Interviewer: The target is the ParE-like toxin of a type II toxin-antitoxin system from Caenispirillum bisanense.

Target sequence: MTHLVALPRFQKAAKKMRPAEKAALHDAIRAVVADPAVGDMKVGDLAGTRVHKYRYQATQMLLAYSVSDDGGTITLQAIGTHENFYRDLKRD

Starting minibinder sequence: SDEEALDRQTRRQARNDPDLALFLFEALFEAELAKASGPAAKRRVKRMFRRIFRKEFPGHKELEGRFQ

This is the structural model for those sequences.
């Protein structure tokens, strides 16, 4: 059984989403739970973070998450677009 | 147990933000249901999620059918 944890930055972003945006996010979360390795593993300052890319209309969205060592917990960290996403992740 | 851990996590999330808690609960249900192999495993996932749903989301009875 997989456990989902949502960090404050993820929660704040998800609360602001319109219904169609939430539906795309829902599908992205299902994909991550179905295969936690689907996101690209990041390196350097973001080591341990995976990023799953998904589309919402014409926009590429990024879902940042981590997976516990036993694979049982997925921590949803942030959602964003390419322009500001990695800068905001590094400030945490 | 898995059920007890999910129930505690859902309760904490629902106290903080009930709409987000329900959103995450539904996404997790659909993913776990898809992973479950065969009718018996799927029935176990459905029963577990329905029990937690009834307990932690009592104001949303109309949505219970999503976990059948």
């Amino acid at each position: 059984m997989t456990h989902l944890v949502a960090l404050p930055r993820f929660q704040k972003a998800a609360k602001k989403m319109r219904p169609a945006e939430k539906a795309a996010l829902h599908d992205a979360i299902r994909a991550v739970v179905a295969d936690p390795a689907v996101g690209d593993m990041k390196v350097g300052d973001l080591a341990g973070t995976r990023v799953h890319k998904y589309r919402y209309q014409a926009t590429q969205m990024l879902l940042a998450y981590s997976v516990s060592d036993d694979g049982g917990t997925i921590t949803l960290q942030a959602i964003g677009t390419h322009e500001n996403f990695y800068r905001d992740l590094k400030r945490d | 147990s898995d059920e007890e851990a999910l129930d505690r996590q859902t309760r904490r999330q629902a106290r903080n933000d009930p709409d987000l808690a329900l959103f995450l609960f539904e996404a997790l249900f659909e993913a776990e249901l898809a992973k479950a192999s065969g009718p018996a495993a799927k029935r176990r996932v459905k029963r577990m999620f329905r029990r937690i749903f009834r307990k932690e989301f009592p104001g949303h009875k109309e949505l219970e059918g999503r976990f059948q």

Designer: Every structure and effect here comes from a computed prediction, with nothing measured in a lab.

Interviewer: The first mutant puts proline in place of binder Leu20, aspartate in place of Glu26 and lysine in place of Glu32. Leu20 rests on target Gln11, Glu26 grazes target His26, and Glu32 touches target Met1 and hydrogen-bonds to Thr2. Which way does affinity shift?

Designer: Sharply downward, in the prediction. No reliable pose emerges, though proline may disturb the binder's second helix. The starting design remains the template, meaning the best so far, until a mutant beats it.

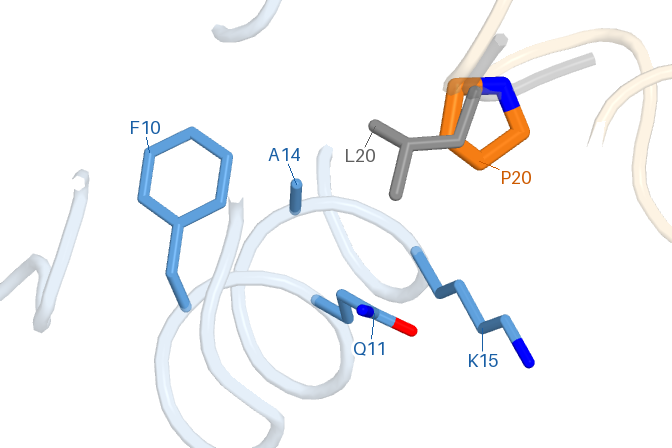
Proline in place of Leu20, laid onto the earlier pose near target Phe10, Gln11, Ala14 and Lys15, with the old side chain gray, the new orange and target residues blue. The close-ups each come from a single predicted structure, whose polar contacts are dashed; a bond that most other predictions lack is treated as absent in the text.

Interviewer: Binder Asp17 forms a salt bridge with target Lys15. If glutamate in place of Asp17 and arginine in place of Leu20, against target Gln11, were the only differences, would binding stay the same?

Designer: No, predicted binding falls greatly. Arg20 still meets Gln11, but the salt bridge goes, as do hydrogen bonds to target Gln11 and Thr2. A positive charge near Lys15 may be unwelcome.

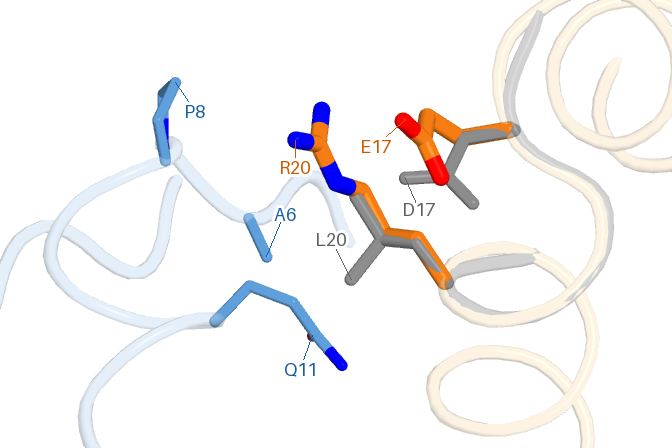
Arginine in place of Leu20 and glutamate in place of Asp17, with the old binder overlaid on the new pose, near target Ala6, Pro8 and Gln11.

Interviewer: Assess whether lysine in place of Asp17 and valine in place of Leu24 damage binding. Asp17 pairs with target Lys15, while Leu24 lightly touches target Leu4, Ala6, Phe10, Ile29 and Leu76.

Designer: They do; modelled binding suffers badly, and the pose is uncertain. Lysine could repel Lys15, and valine may be too short for that hydrophobic patch.

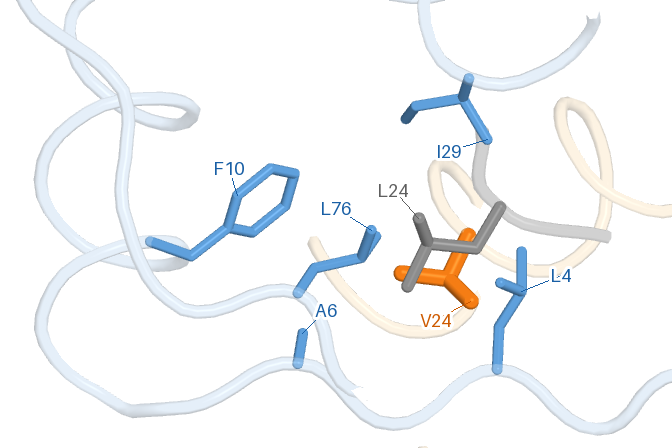
Valine in place of Leu24, near target Leu4, Ala6, Phe10, Ile29 and Leu76.

Interviewer: Binder Gln13 hydrogen-bonds to the target's Leu4 backbone, and Ala31 nestles against target Arg30 and Val33. Suppose lysine stands in place of Gln13 and aspartate in place of Ala31. Is this a poorer binder?

Designer: Yes, a far poorer one is predicted, without a dependable pose. Burying a charge against Val33 could be costly.

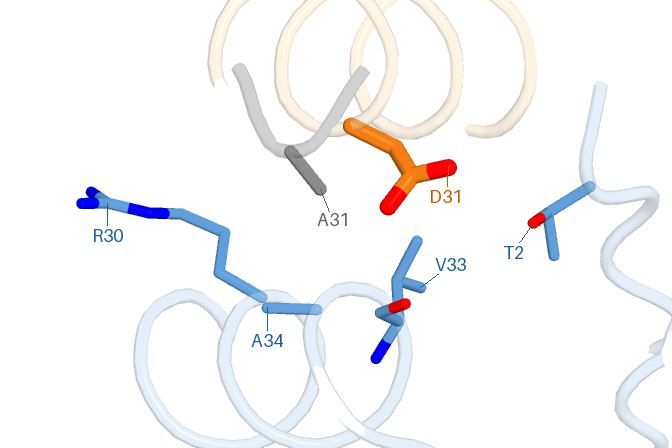
Aspartate in place of Ala31, laid onto the earlier pose near target Thr2, Arg30, Val33 and Ala34.

Interviewer: Binder Glu32 and Lys35 both hydrogen-bond to target Thr2, and Glu26 skims target His26. Where does affinity go with lysine in place of Glu26, arginine in place of Glu32 and asparagine in place of Lys35?

Designer: It is expected to drop steeply. Arg32 touches target Met1 and Asn35 meets target Ala34, but neither bonds to Thr2, which may loosen the hold on the target's N-terminus.

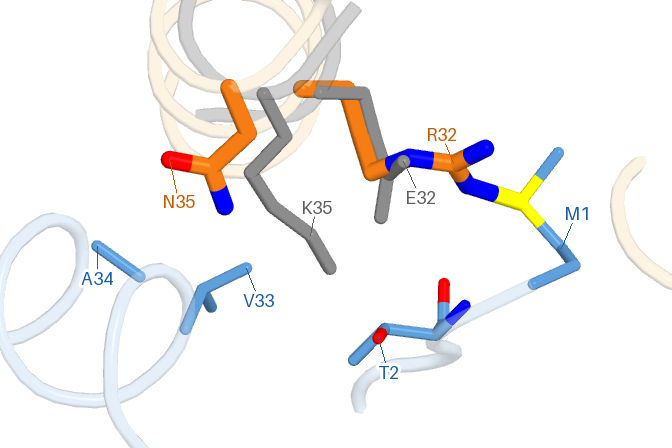
Arginine in place of Glu32 and asparagine in place of Lys35, near target Met1, Thr2, Val33 and Ala34.

Interviewer: Binder Leu24 borders the hydrophobic patch, and Ala27 sits against target His26 and Ile29. With only serine in place of Leu24 and isoleucine in place of Ala27, is binding unchanged?

Designer: No, computed binding decreases greatly. Ser24 only brushes target Leu4, Ile27 meets target Arg30 and Val33 instead, and hydrogen bonds to target Leu4 and Gln11 disappear. The redistributed bulk may shift the helix.

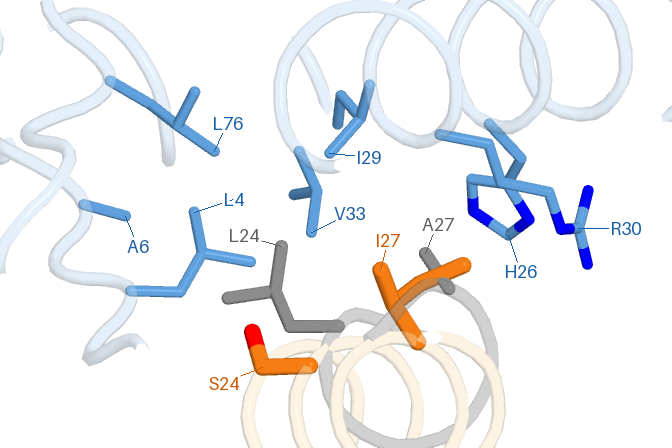
Isoleucine in place of Ala27 and serine in place of Leu24, near target Leu4, His26, Ile29, Arg30 and Val33.

Interviewer: Binder Asp2 touches target Met1, and Lys35 bonds to target Thr2. Do serine in place of Asp2 and alanine in place of Lys35 harm binding?

Designer: They do; predicted binding suffers. Ser2 keeps Met1, but Ala35 has no lasting contact, and binder Glu30 loses its polar links to target His26 and Arg30. Those losses may explain the decline.

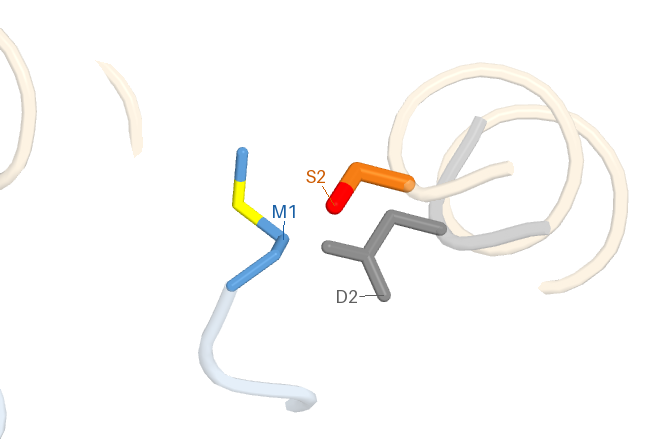
Serine in place of Asp2, beside target Met1.

Interviewer: Binder Phe23 lies against target Lys22, Leu25, His26 and Ile29, while Glu32 holds target Met1 and Thr2. Would tyrosine in place of Phe23 and aspartate in place of Glu32 make a poorer binder?

Designer: Yes, much poorer by prediction. There is no trustworthy pose to explain it, although aspartate may be too short to reach Thr2.

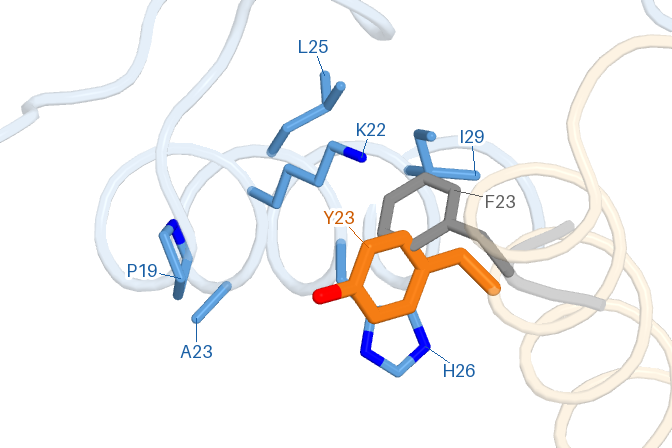
Tyrosine in place of Phe23, near target Lys22, Leu25, His26 and Ile29.

Interviewer: Now pair tyrosine in place of Phe23, on that same target helix, with tyrosine in place of Leu28, which contacts target Thr2 and Leu4. Predict the direction.

Designer: Downward; modelled affinity drops a long way. The binder again has no convincing placement. Two bulky rings with polar tips may fit these surfaces poorly.

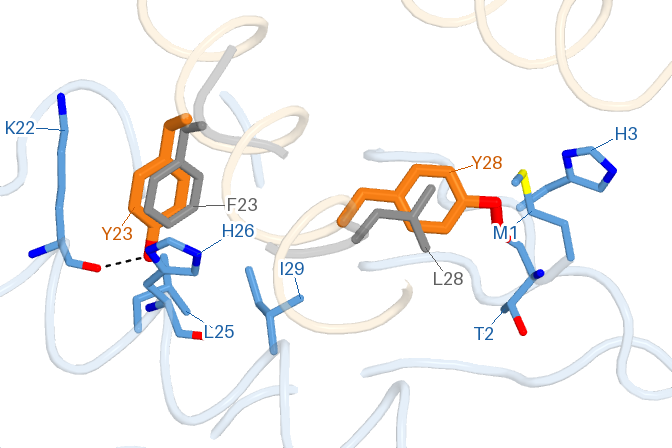
Tyrosines in place of Phe23 and Leu28, near target Met1, Thr2, Lys22, His26 and Ile29.

Interviewer: Take isoleucine in place of Asp2, beside target Met1, tyrosine in place of Phe23 again, and lysine in place of Glu30, which bonds to target His26 and Arg30. Does binding hold level?

Designer: No, a large decrease is predicted. Ile2 keeps Met1, and Tyr23 retains the ring's contacts while adding hydrogen bonds to the target backbone at Lys22 and His26. Lys30 trades a salt bridge for likely repulsion from Arg30, though its effect isn't isolated.

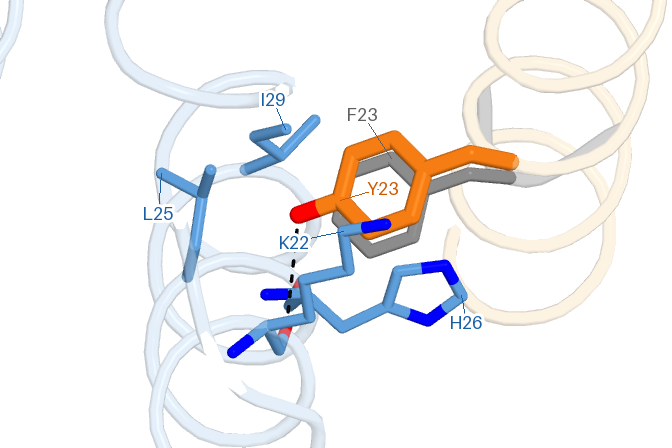
Tyrosine in place of Phe23, with target Lys22, Leu25, His26 and Ile29.

Interviewer: Assess whether binding is hurt by tyrosine in place of Asp2, at target Met1, and asparagine in place of Ala27, at target His26 and Ile29.

Designer: It is; computed binding weakens. Tyr2 spreads over target Met1, Thr2 and His3, but Asn27 meets target Arg30 instead, and binder Gln13 loses its backbone bond. Position 27 may have little spare room.

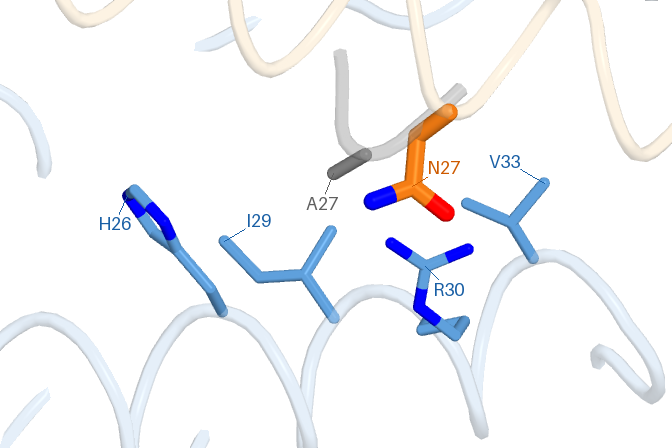
Asparagine in place of Ala27, near target His26, Ile29, Arg30 and Val33.

Interviewer: Binder Leu6 touches target Met1, Gln9 bonds to target His3 and Leu4, and Asp17 pairs with target Lys15. Suppose we have arginine in place of Leu6, serine in place of Gln9 and glutamate in place of Asp17. A poorer binder?

Designer: Yes, a poorer one is expected. No new residue keeps a steady contact, and binder Gln13 and Asn16 lose their hydrogen bonds, suggesting that the first helix loosens its grip.

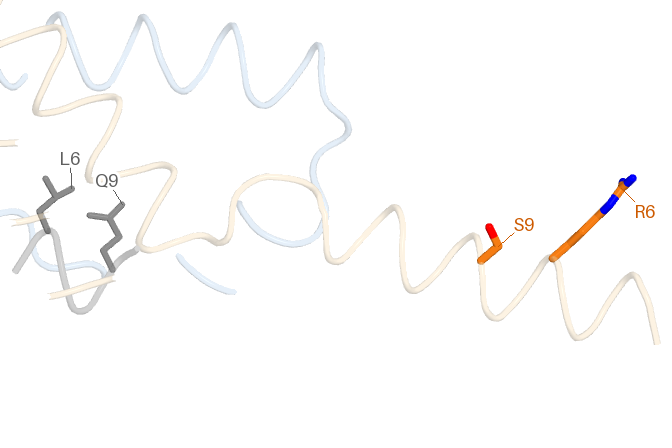
Serine in place of Gln9 and arginine in place of Leu6, with the old binder overlaid on the new pose.

Interviewer: Which way does affinity move with tyrosine in place of Asp17, the partner of target Lys15, and threonine in place of Leu28, which covers target Thr2 and Leu4?

Designer: Far downward, as modelled. Tyr17 reaches target Ala6 and Gln11, and binder Asp19 takes over the salt bridge. Thr28 makes only glancing contact, so lost packing may outweigh those gains.

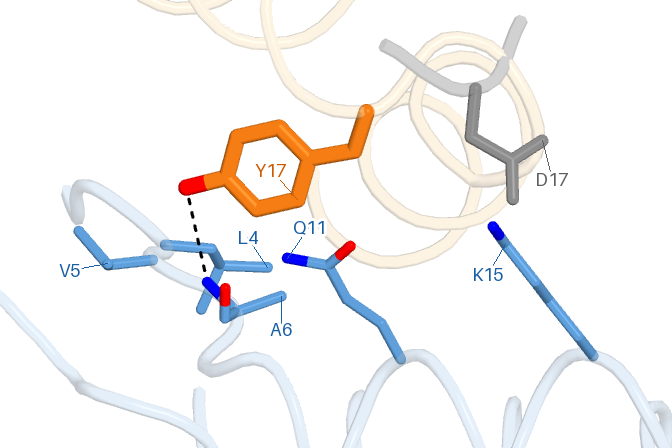
Tyrosine in place of Asp17, near target Ala6, Gln11 and Lys15.

Interviewer: Binder Glu26 hardly reaches target His26, while Leu28 rests on target Thr2 and Leu4. With just leucine in place of Glu26 and glutamate in place of Leu28, would binding remain the same?

Designer: No, it is predicted to increase, and this mutant becomes the template. Glu28 lies against target His3 and Leu4 and bonds to the Leu4 backbone, while binder Leu20 gains target Phe10. Leu26 has no stable target contact but might steady its helix. Either replacement could be responsible.

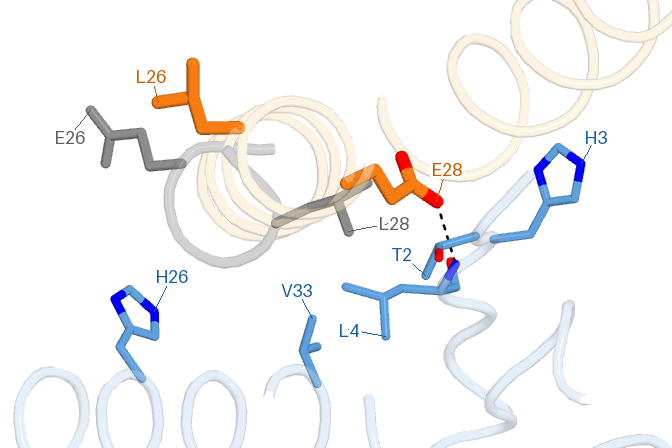
Glutamate in place of Leu28 and leucine in place of Glu26, near target His3, Leu4 and His26.

Interviewer: Binder Phe23 now touches target His26, Ile29 and Arg30, Glu28 holds target Leu4, and Glu56 has no steady target partner. Do leucine in place of Phe23, leucine in place of Glu28 and arginine in place of Glu56 damage binding?

Designer: They don't; predicted binding improves, and all three enter the template. Leu23 meets target Lys22 and His26, and Leu28 covers target Thr2, Leu4 and Val33. Binder Leu20 gains target Ala14, and Leu24 gains target Phe10. A smaller residue at 23 may let the helix seat better, but the credit can't be assigned.

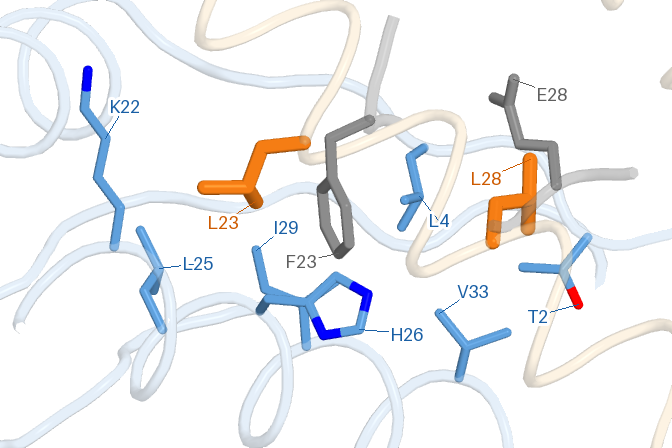
Leucines in place of Phe23 and Glu28, near target Thr2, Leu4, Lys22, His26 and Val33.

Interviewer: Binder Gln9 and Gln13 both bond to the target's Leu4 backbone, and Leu26 brushes target His26. Would valine in place of Gln9, asparagine in place of Gln13 and isoleucine in place of Leu26 give a poorer binder?

Designer: Yes, poorer in the prediction. Val9 and Asn13 only skim Leu4. Valine's side chain cannot hydrogen-bond, and asparagine probably lacks the reach.

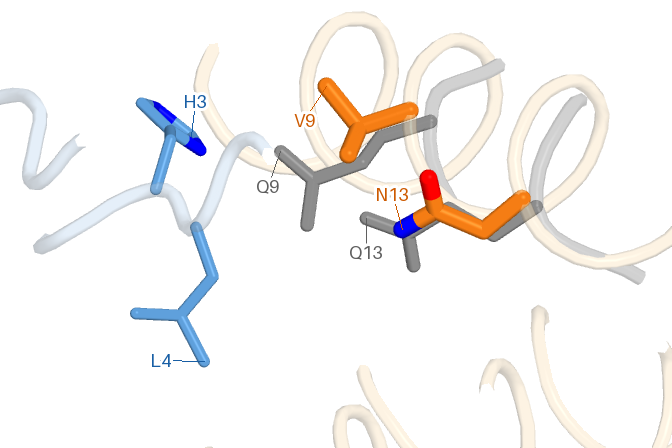
Valine in place of Gln9 and asparagine in place of Gln13, near target His3 and Leu4.

Interviewer: Predict the shift with leucine in place of Glu32 and arginine in place of Lys35. Both old residues hydrogen-bond to target Thr2.

Designer: Neither direction; expected affinity is about the same, so the template stays. Leu32 keeps contact with target Met1, while Arg35 bonds to Thr2 and the target's Val33 backbone, perhaps offsetting the glutamate's lost bonds.

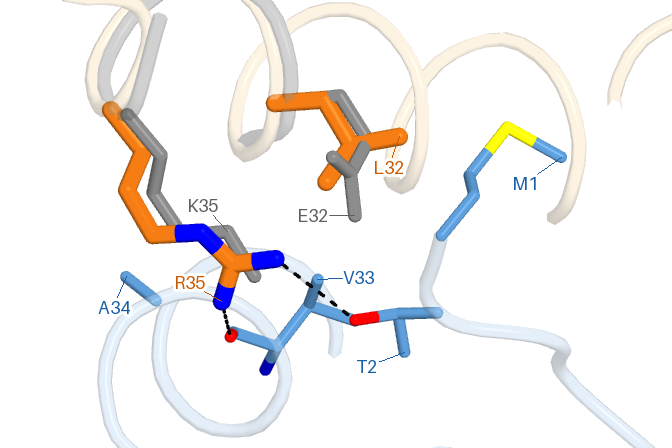
Leucine in place of Glu32 and arginine in place of Lys35, near target Met1, Thr2, Val33 and Ala34.

Interviewer: Binder Asn16 bonds to target Gln11, Leu24 presses on target Leu4 and Phe10, and Leu26 grazes target His26. Is binding preserved with glutamine in place of Asn16, tryptophan in place of Leu24 and glutamine in place of Leu26?

Designer: No, computed binding falls sharply. Gln16 keeps the bond, but Trp24 trades Phe10 for target Ile29, and binder Leu20 loses target Phe10 and Gln11. The large ring may wedge the surfaces apart.

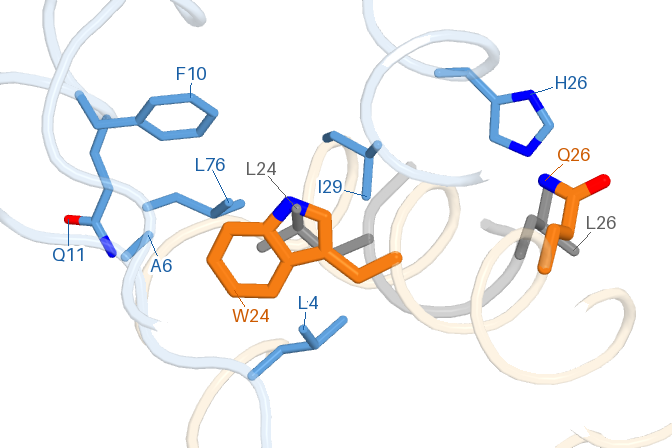
Tryptophan in place of Leu24 and glutamine in place of Leu26, near target Leu4, Phe10, Gln11, His26 and Ile29.

Interviewer: Binder Gln9 bonds to target Leu4, Leu26 skims target His26, and Glu30 pairs with target Arg30. Do glutamate in place of Gln9, glycine in place of Leu26 and proline in place of Glu30 impair binding?

Designer: They do; modelled binding suffers. Gly26 makes a backbone hydrogen bond with His26 and Pro30 still touches Arg30, but the salt bridge and position 9's hydrogen bond vanish. Glycine and proline probably also destabilize the helix.

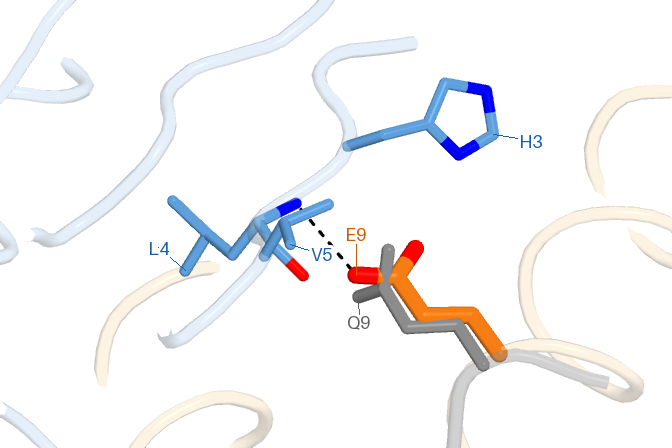
Glutamate in place of Gln9, near target His3, Leu4 and Val5.

Interviewer: Which design comes out best overall?

Designer: The one with leucine in place of Phe23, leucine in place of Glu26 and arginine in place of Glu56, with Leu28 restored. Its predicted binding is far better than the starting design's, and its interface is modelled with confidence.

Its sequence: SDEEALDRQTRRQARNDPDLALLLFLALFEAELAKASGPAAKRRVKRMFRRIFRKRFPGHKELEGRFQ

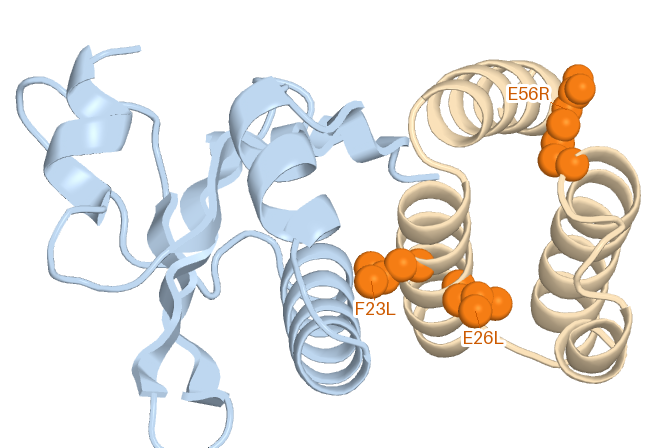
The whole final complex, with the target pale blue, the binder pale orange and side chains that differ from the start as orange spheres.

Interviewer: What does this target want from a binder?

Designer: The predictions favor medium-sized hydrophobic side chains along the binder's second helix. Leucines at 20, 23, 24 and 28 cover a target surface including Leu4, Phe10, Ala14, His26 and Val33, although 28 also accommodates glutamate. Small alanines at 27 and 31 appear to let the helices sit close.

Around that core, they favor polar groups with enough reach: binder Gln9 and Gln13 for the target's Leu4 backbone, Asn16 for target Gln11, and Glu30 for target Arg30. Binder Glu32 and Lys35 hold target Thr2, with a leucine and arginine pair doing about as well, while binder Leu6, Met48 and Phe49 surround target Met1.

Because replacements come in groups, the cautions are inferences. The predictions lean against tyrosine at 23, shrinking or greatly enlarging 24, bulk at 27, charge at 31, positive charge at 30, shorter side chains at 9 and 13, and proline within the second helix.